The surface this antibody Fv covered on its target, a GAF domain-containing protein from Erysipelotrichaceae, was mostly helical, with hydrophobic side chains set among charged ones and a lysine-bearing loop alongside. The structures were modeled, so every binding effect here is a prediction, not a measurement.

Target: MKTILNKQICAFLEESDKIAALSNVSACIQMSYKNINWVGFYFVKDDQLILGPFQGKPACTRIPFDKGVCGKCYRDKSVQRIDNVLAFSGHIACDCDSRSELCVPIIVNGKCVGEIDIDSPITSRFGQEEENEMLQAAYDIAQAYLQHHWI

Starting Fv: VH: EVQLVQSGAEVKKPGSSVKVSCKASGGNFRFSTISWVRQAPGQGLEWMGGILLLDGSANYAQKFQGRVTITADESTSTAYMELSSLRSEDTAVYYCARNLFFRDGDDLNYYSWGQGTLVTVSS VL: NFMLTQPHSVSESPGKTVTISCTRSSGSIGIEWVYWYQQRPGSAPTTVIYRDDERPSGVPDRFSGSIDSSSNSASLTISGLKTEDEADYYCQSLDKSTEENVFGGGTKLTVL

Numbering runs sequentially along each chain. The baseline means the best design so far, initially the starting Fv.

The first candidate carried heavy-chain Leu108→Glu, at a CDR-H3 position with no persistent target contact. Neither it nor the baseline was predicted to be the better binder. Glutamate also found no partner, which probably explains the indifference.

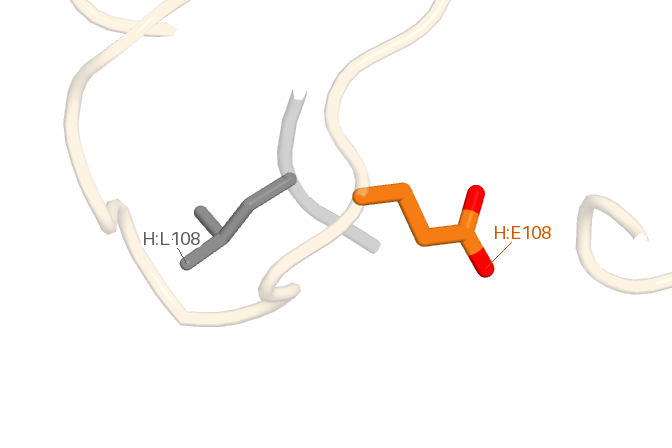
Heavy-chain Leu108→Glu, with the old side chain gray and the new one orange; target residues, blue in close-ups, are too distant to appear. Here and below, any dashes link polar atoms that lie close in one sampled model; the text goes by what most predictions agree on, which may be fewer bonds.

Heavy-chain Phe101→Tyr added a hydroxyl to a CDR-H3 ring that lay against target Gln8, Cys28 and Met31. Predicted affinity was similar to the baseline's. Tyrosine only grazed target Gln8 and Met31, suggesting that close packing here contributed little.

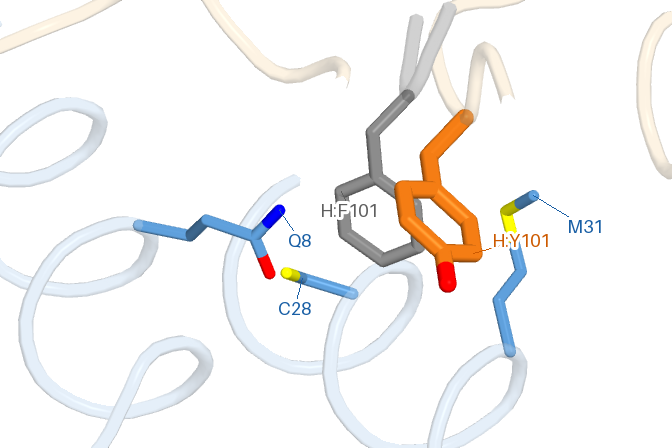
Heavy-chain Phe101→Tyr with target Gln8, Cys28 and Met31.

Heavy-chain Phe102→Val shrank the neighboring residue, which rested on target Phe12. Computed affinity was essentially unchanged. Valine still reached that ring, so a smaller hydrophobic group apparently sufficed.

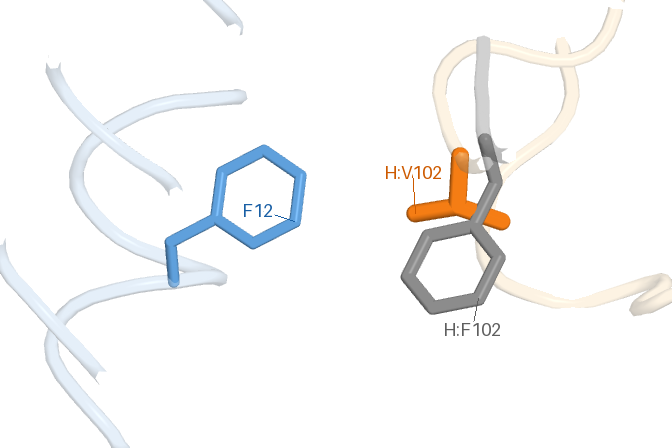
Heavy-chain Phe102→Val with target Phe12.

Light-chain Trp33→Glu replaced a CDR-L1 indole that lay against target Lys34. With this mutation, the Fv was expected to bind worse. Glutamate only brushed target Met31 and Lys34, and contacts with target Ile4 were lost elsewhere. A broad ring probably covered the lysine's hydrocarbon stem better than an acid could.

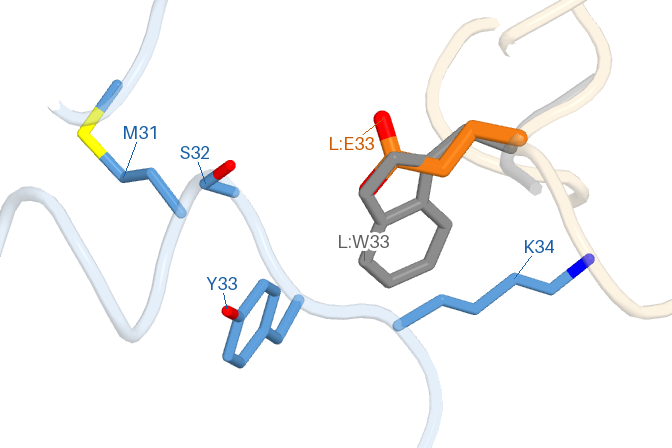
Light-chain Trp33→Glu with target Met31 through Lys34.

Light-chain Lys96→Asn changed a CDR-L3 residue that formed a salt bridge with target Glu133. The modeled grip loosened. Asparagine hydrogen-bonded to target Glu129 instead, likely a poor substitute for a positive charge beside this acidic helix.

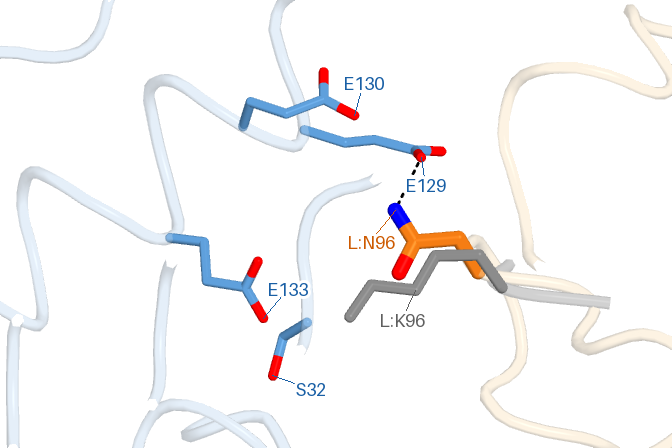
Light-chain Lys96→Asn with target Glu129, Glu130 and Glu133.

Light-chain Trp33→Asp put a short acid in place of the ring on target Lys34. Predicted affinity fell relative to the baseline. Aspartate touched that lysine and formed a salt bridge with it, but heavy-chain packing on target Ile4, Cys28 and Met31 was lost. The charge pair apparently could not make up for the missing indole.

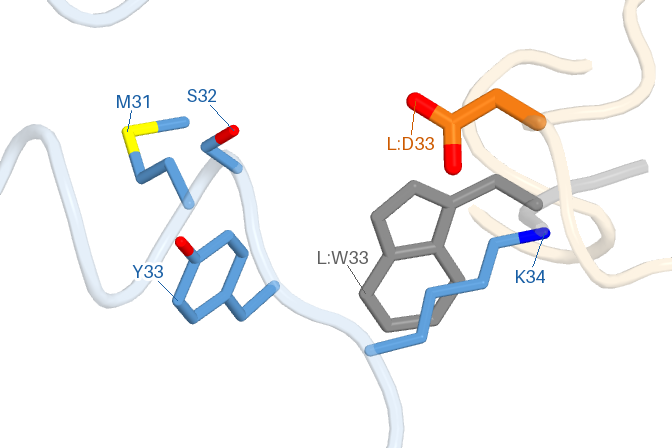
Light-chain Trp33→Asp with target Met31 through Lys34.

Heavy-chain Leu54→Ile reshaped a CDR-H2 side chain sitting on target Ala11. Of the two designs, the candidate was the better predicted binder, and it became the baseline. Isoleucine reached target Gln8 as well as Ala11, perhaps because branching nearer the backbone suited this helix. The gain came despite losses elsewhere, including the salt bridge from heavy-chain Asp55 to target Lys7.

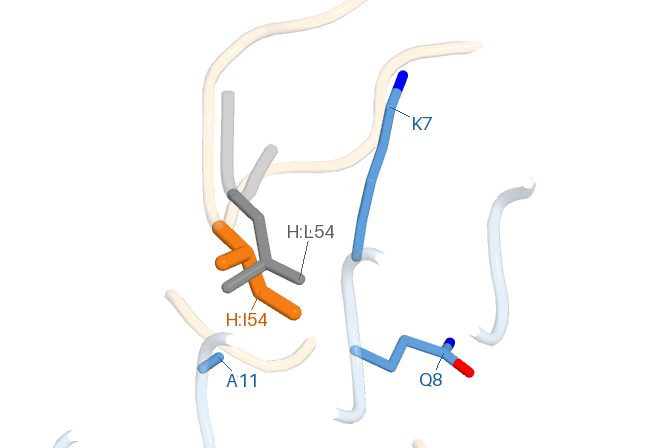
Heavy-chain Leu54→Ile with target Lys7, Gln8 and Ala11.

Next came light-chain Trp33→Arg. In the new baseline, the tryptophan both covered target Lys34 and hydrogen-bonded to the backbone of target Met31. The candidate's computed affinity was lower. Arginine kept both interactions and added a bond to the backbone of target Ser32, so the contacts alone did not explain the drop. Placing a positive charge beside a lysine may have been costly.

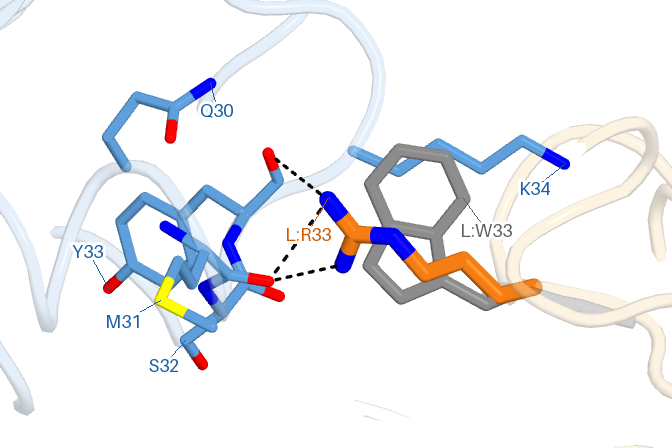
Light-chain Trp33→Arg with target Gln30 through Lys34.

Light-chain Trp33→Asp was then tried on this baseline, removing the same indole from target Met31 and Lys34. Predicted affinity was sharply reduced. Aspartate again paired with the lysine, but the bond to the target Met31 backbone disappeared, as did light-chain polar contacts with target Ile4, Asn35 and Glu133. The tryptophan may have helped seat the light chain as a whole.

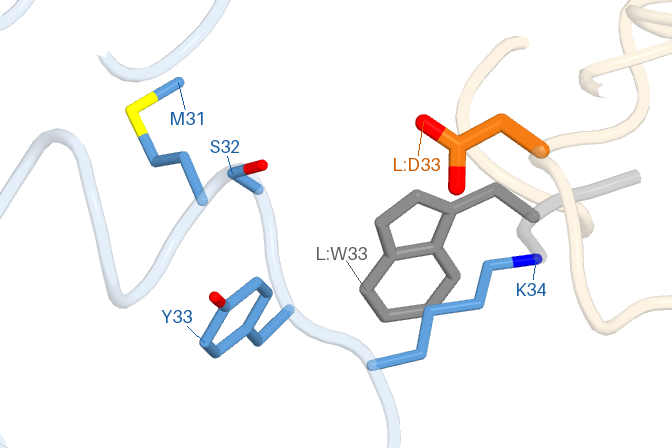
Light-chain Trp33→Asp beside target Met31, Ser32, Tyr33 and Lys34.

Heavy-chain Phe101→Gln put an amide in place of a ring that now rested on target Gln8 and Phe12. The Fv was expected to bind about equally well. Glutamine merely skimmed target Met31, while new packing elsewhere on target Lys7, Gln8 and Ser32 may have compensated.

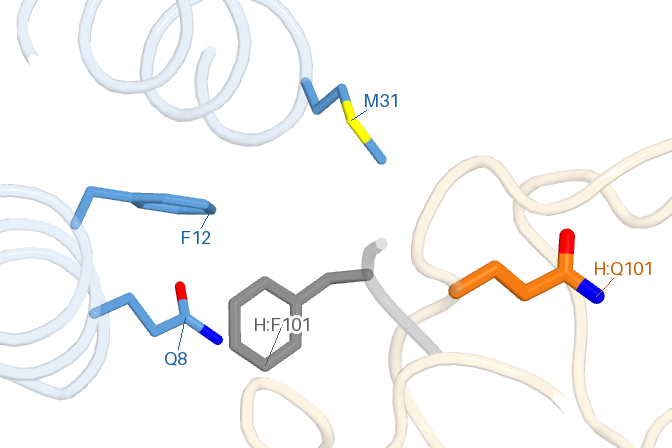
Heavy-chain Phe101→Gln with target Gln8, Phe12 and Met31.

Light-chain Arg51→Trp replaced a CDR-L2 residue that hydrogen-bonded to the backbone of target Met31. The modeled grip neither tightened nor loosened, and arginine stayed. Tryptophan leaned on that methionine instead, apparently an even trade of hydrogen bonding for nonpolar contact.

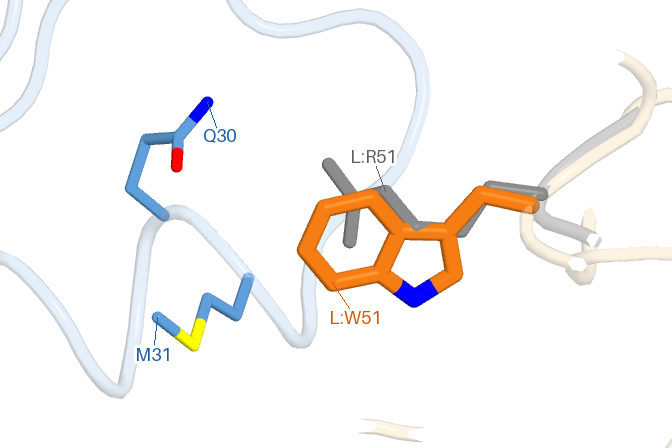
Light-chain Arg51→Trp with target Gln30 and Met31.

Heavy-chain Ile54→Val trimmed the side chain touching target Gln8 and Ala11. Predicted affinity rose, and valine was carried forward. It touched only target Ala11, so reaching Gln8 was unlikely to explain isoleucine's earlier advantage. A preference for a compact, beta-branched residue would fit all three side chains, though the contacts did not establish it.

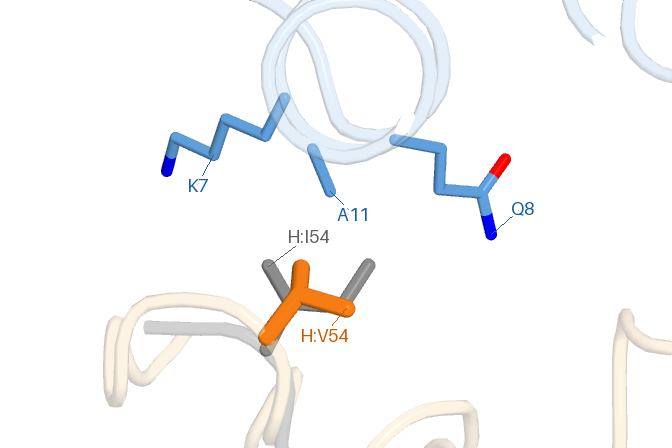
Heavy-chain Ile54→Val with target Lys7, Gln8 and Ala11.

Light-chain Gly30→Leu added a side chain where the CDR-L1 backbone hydrogen-bonded to target Lys34 and Asn35. Between candidate and baseline, the prediction favored the candidate, which became the new baseline. Leucine kept the backbone bond to target Asn35 and nestled against target Ile122. Nearby, the backbone of light-chain Ile29 took over the bond to target Lys34, light-chain Ile31 met target Arg125, and light-chain Trp33 bonded to the target Ser32 backbone. Added hydrophobic contact and a better-seated loop probably both helped.

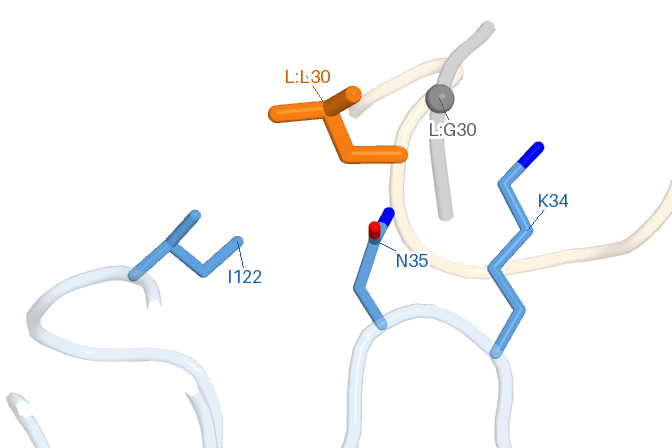
Light-chain Gly30→Leu with target Lys34, Asn35 and Ile122.

Light-chain Ile29→Asp altered the residue whose backbone now held target Lys34. Computed affinity was lower than the baseline's. Aspartate made no lasting target contact, and its neighbors let go of target Asn35, Ile122 and Arg125. The hydrophobic side chain had likely supported the loop's shape.

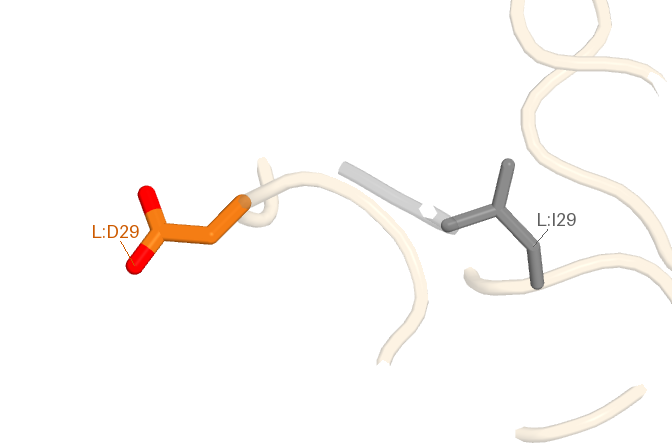
Light-chain Ile29→Asp, with the old binder overlaid on the new pose and no target residue near enough to draw.

Light-chain Trp33→Asp was also made in this setting, where the indole covered target Lys34 and bonded to the backbones of target Met31 and Ser32. Predicted affinity was greatly reduced. Aspartate scarcely reached target Met31 and Lys34 and formed no salt bridge, while light-chain Leu30 lost target Ile122. Again the ring seemed to support contacts beyond its own.

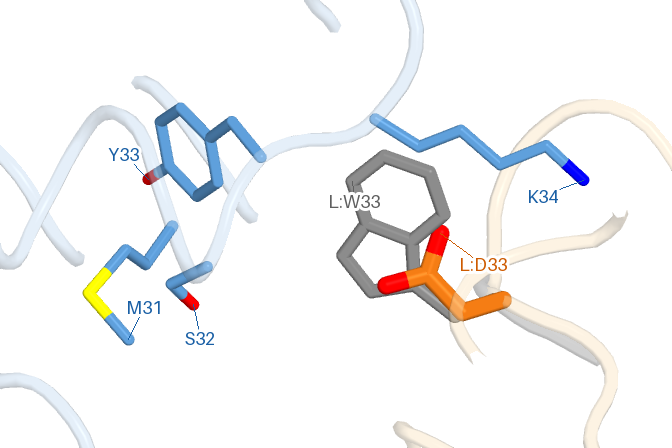
Light-chain Trp33→Asp near target Met31 through Lys34.

Light-chain Asp52→Ile replaced a CDR-L2 acid that lay against target Lys34 and formed a salt bridge with it. The Fv was expected to bind worse. Isoleucine kept the packing without the charge pair, the CDR-L1 backbone bonds to that lysine rearranged, and the contact with target Ile122 was lost. The acid probably helped hold the lysine in place.

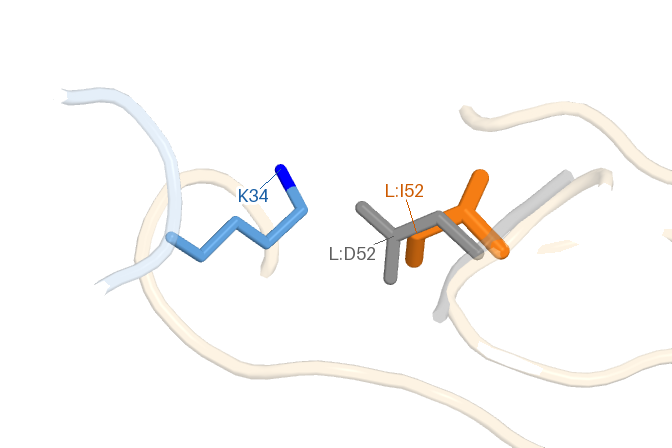
Light-chain Asp52→Ile with target Lys34.

Light-chain Ile29→Leu swapped in an isomer at a position whose backbone bonded to target Lys34. Predicted affinity stayed level, so isoleucine remained. That bond survived, although light-chain Trp33 lost its bond to target Met31. Unlike aspartate, leucine presumably preserved the loop's hydrophobic support.

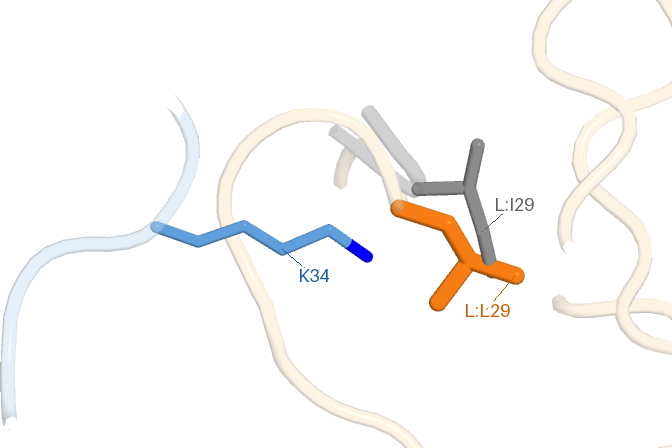
Light-chain Ile29→Leu with target Lys34.

The best design overall carried heavy-chain Leu54→Val + light-chain Gly30→Leu. It was predicted to bind far better than the start, with a confidently modeled interface.

Final Fv: VH: EVQLVQSGAEVKKPGSSVKVSCKASGGNFRFSTISWVRQAPGQGLEWMGGILLVDGSANYAQKFQGRVTITADESTSTAYMELSSLRSEDTAVYYCARNLFFRDGDDLNYYSWGQGTLVTVSS VL: NFMLTQPHSVSESPGKTVTISCTRSSGSILIEWVYWYQQRPGSAPTTVIYRDDERPSGVPDRFSGSIDSSSNSASLTISGLKTEDEADYYCQSLDKSTEENVFGGGTKLTVL

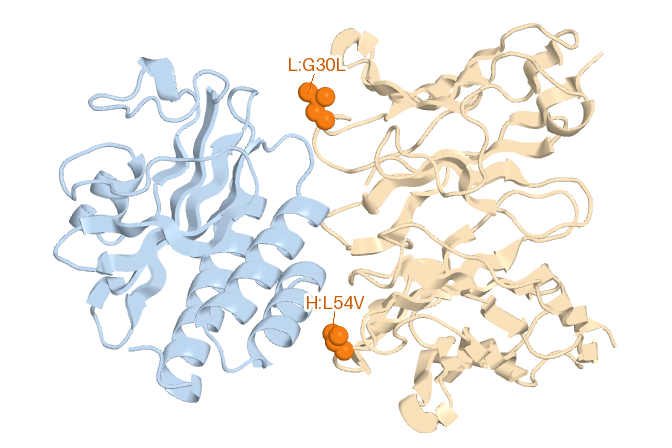
The final complex, with the target pale blue, the binder pale orange, and heavy-chain Val54 and light-chain Leu30 as orange spheres.

For this target, the predictions favored a light chain that enclosed target Lys34, with tryptophan at light-chain 33, an acid at 52 and hydrogen bonds from the CDR-L1 backbone. They also favored an aliphatic residue at light-chain 29, leucine at 30 reaching target Ile122, and lysine at 96 facing target Glu133. On the heavy chain, they preferred a small, beta-branched hydrophobe at 54 over target Ala11. Heavy-chain 101, 102 and 108 and light-chain 51 tolerated the substitutions tried without gaining from them. The changes to avoid, by these predictions, were all on the light chain: a charge of either sign at 33, even one offering a salt bridge, an acid at 29, and loss of the charge at 52 or 96.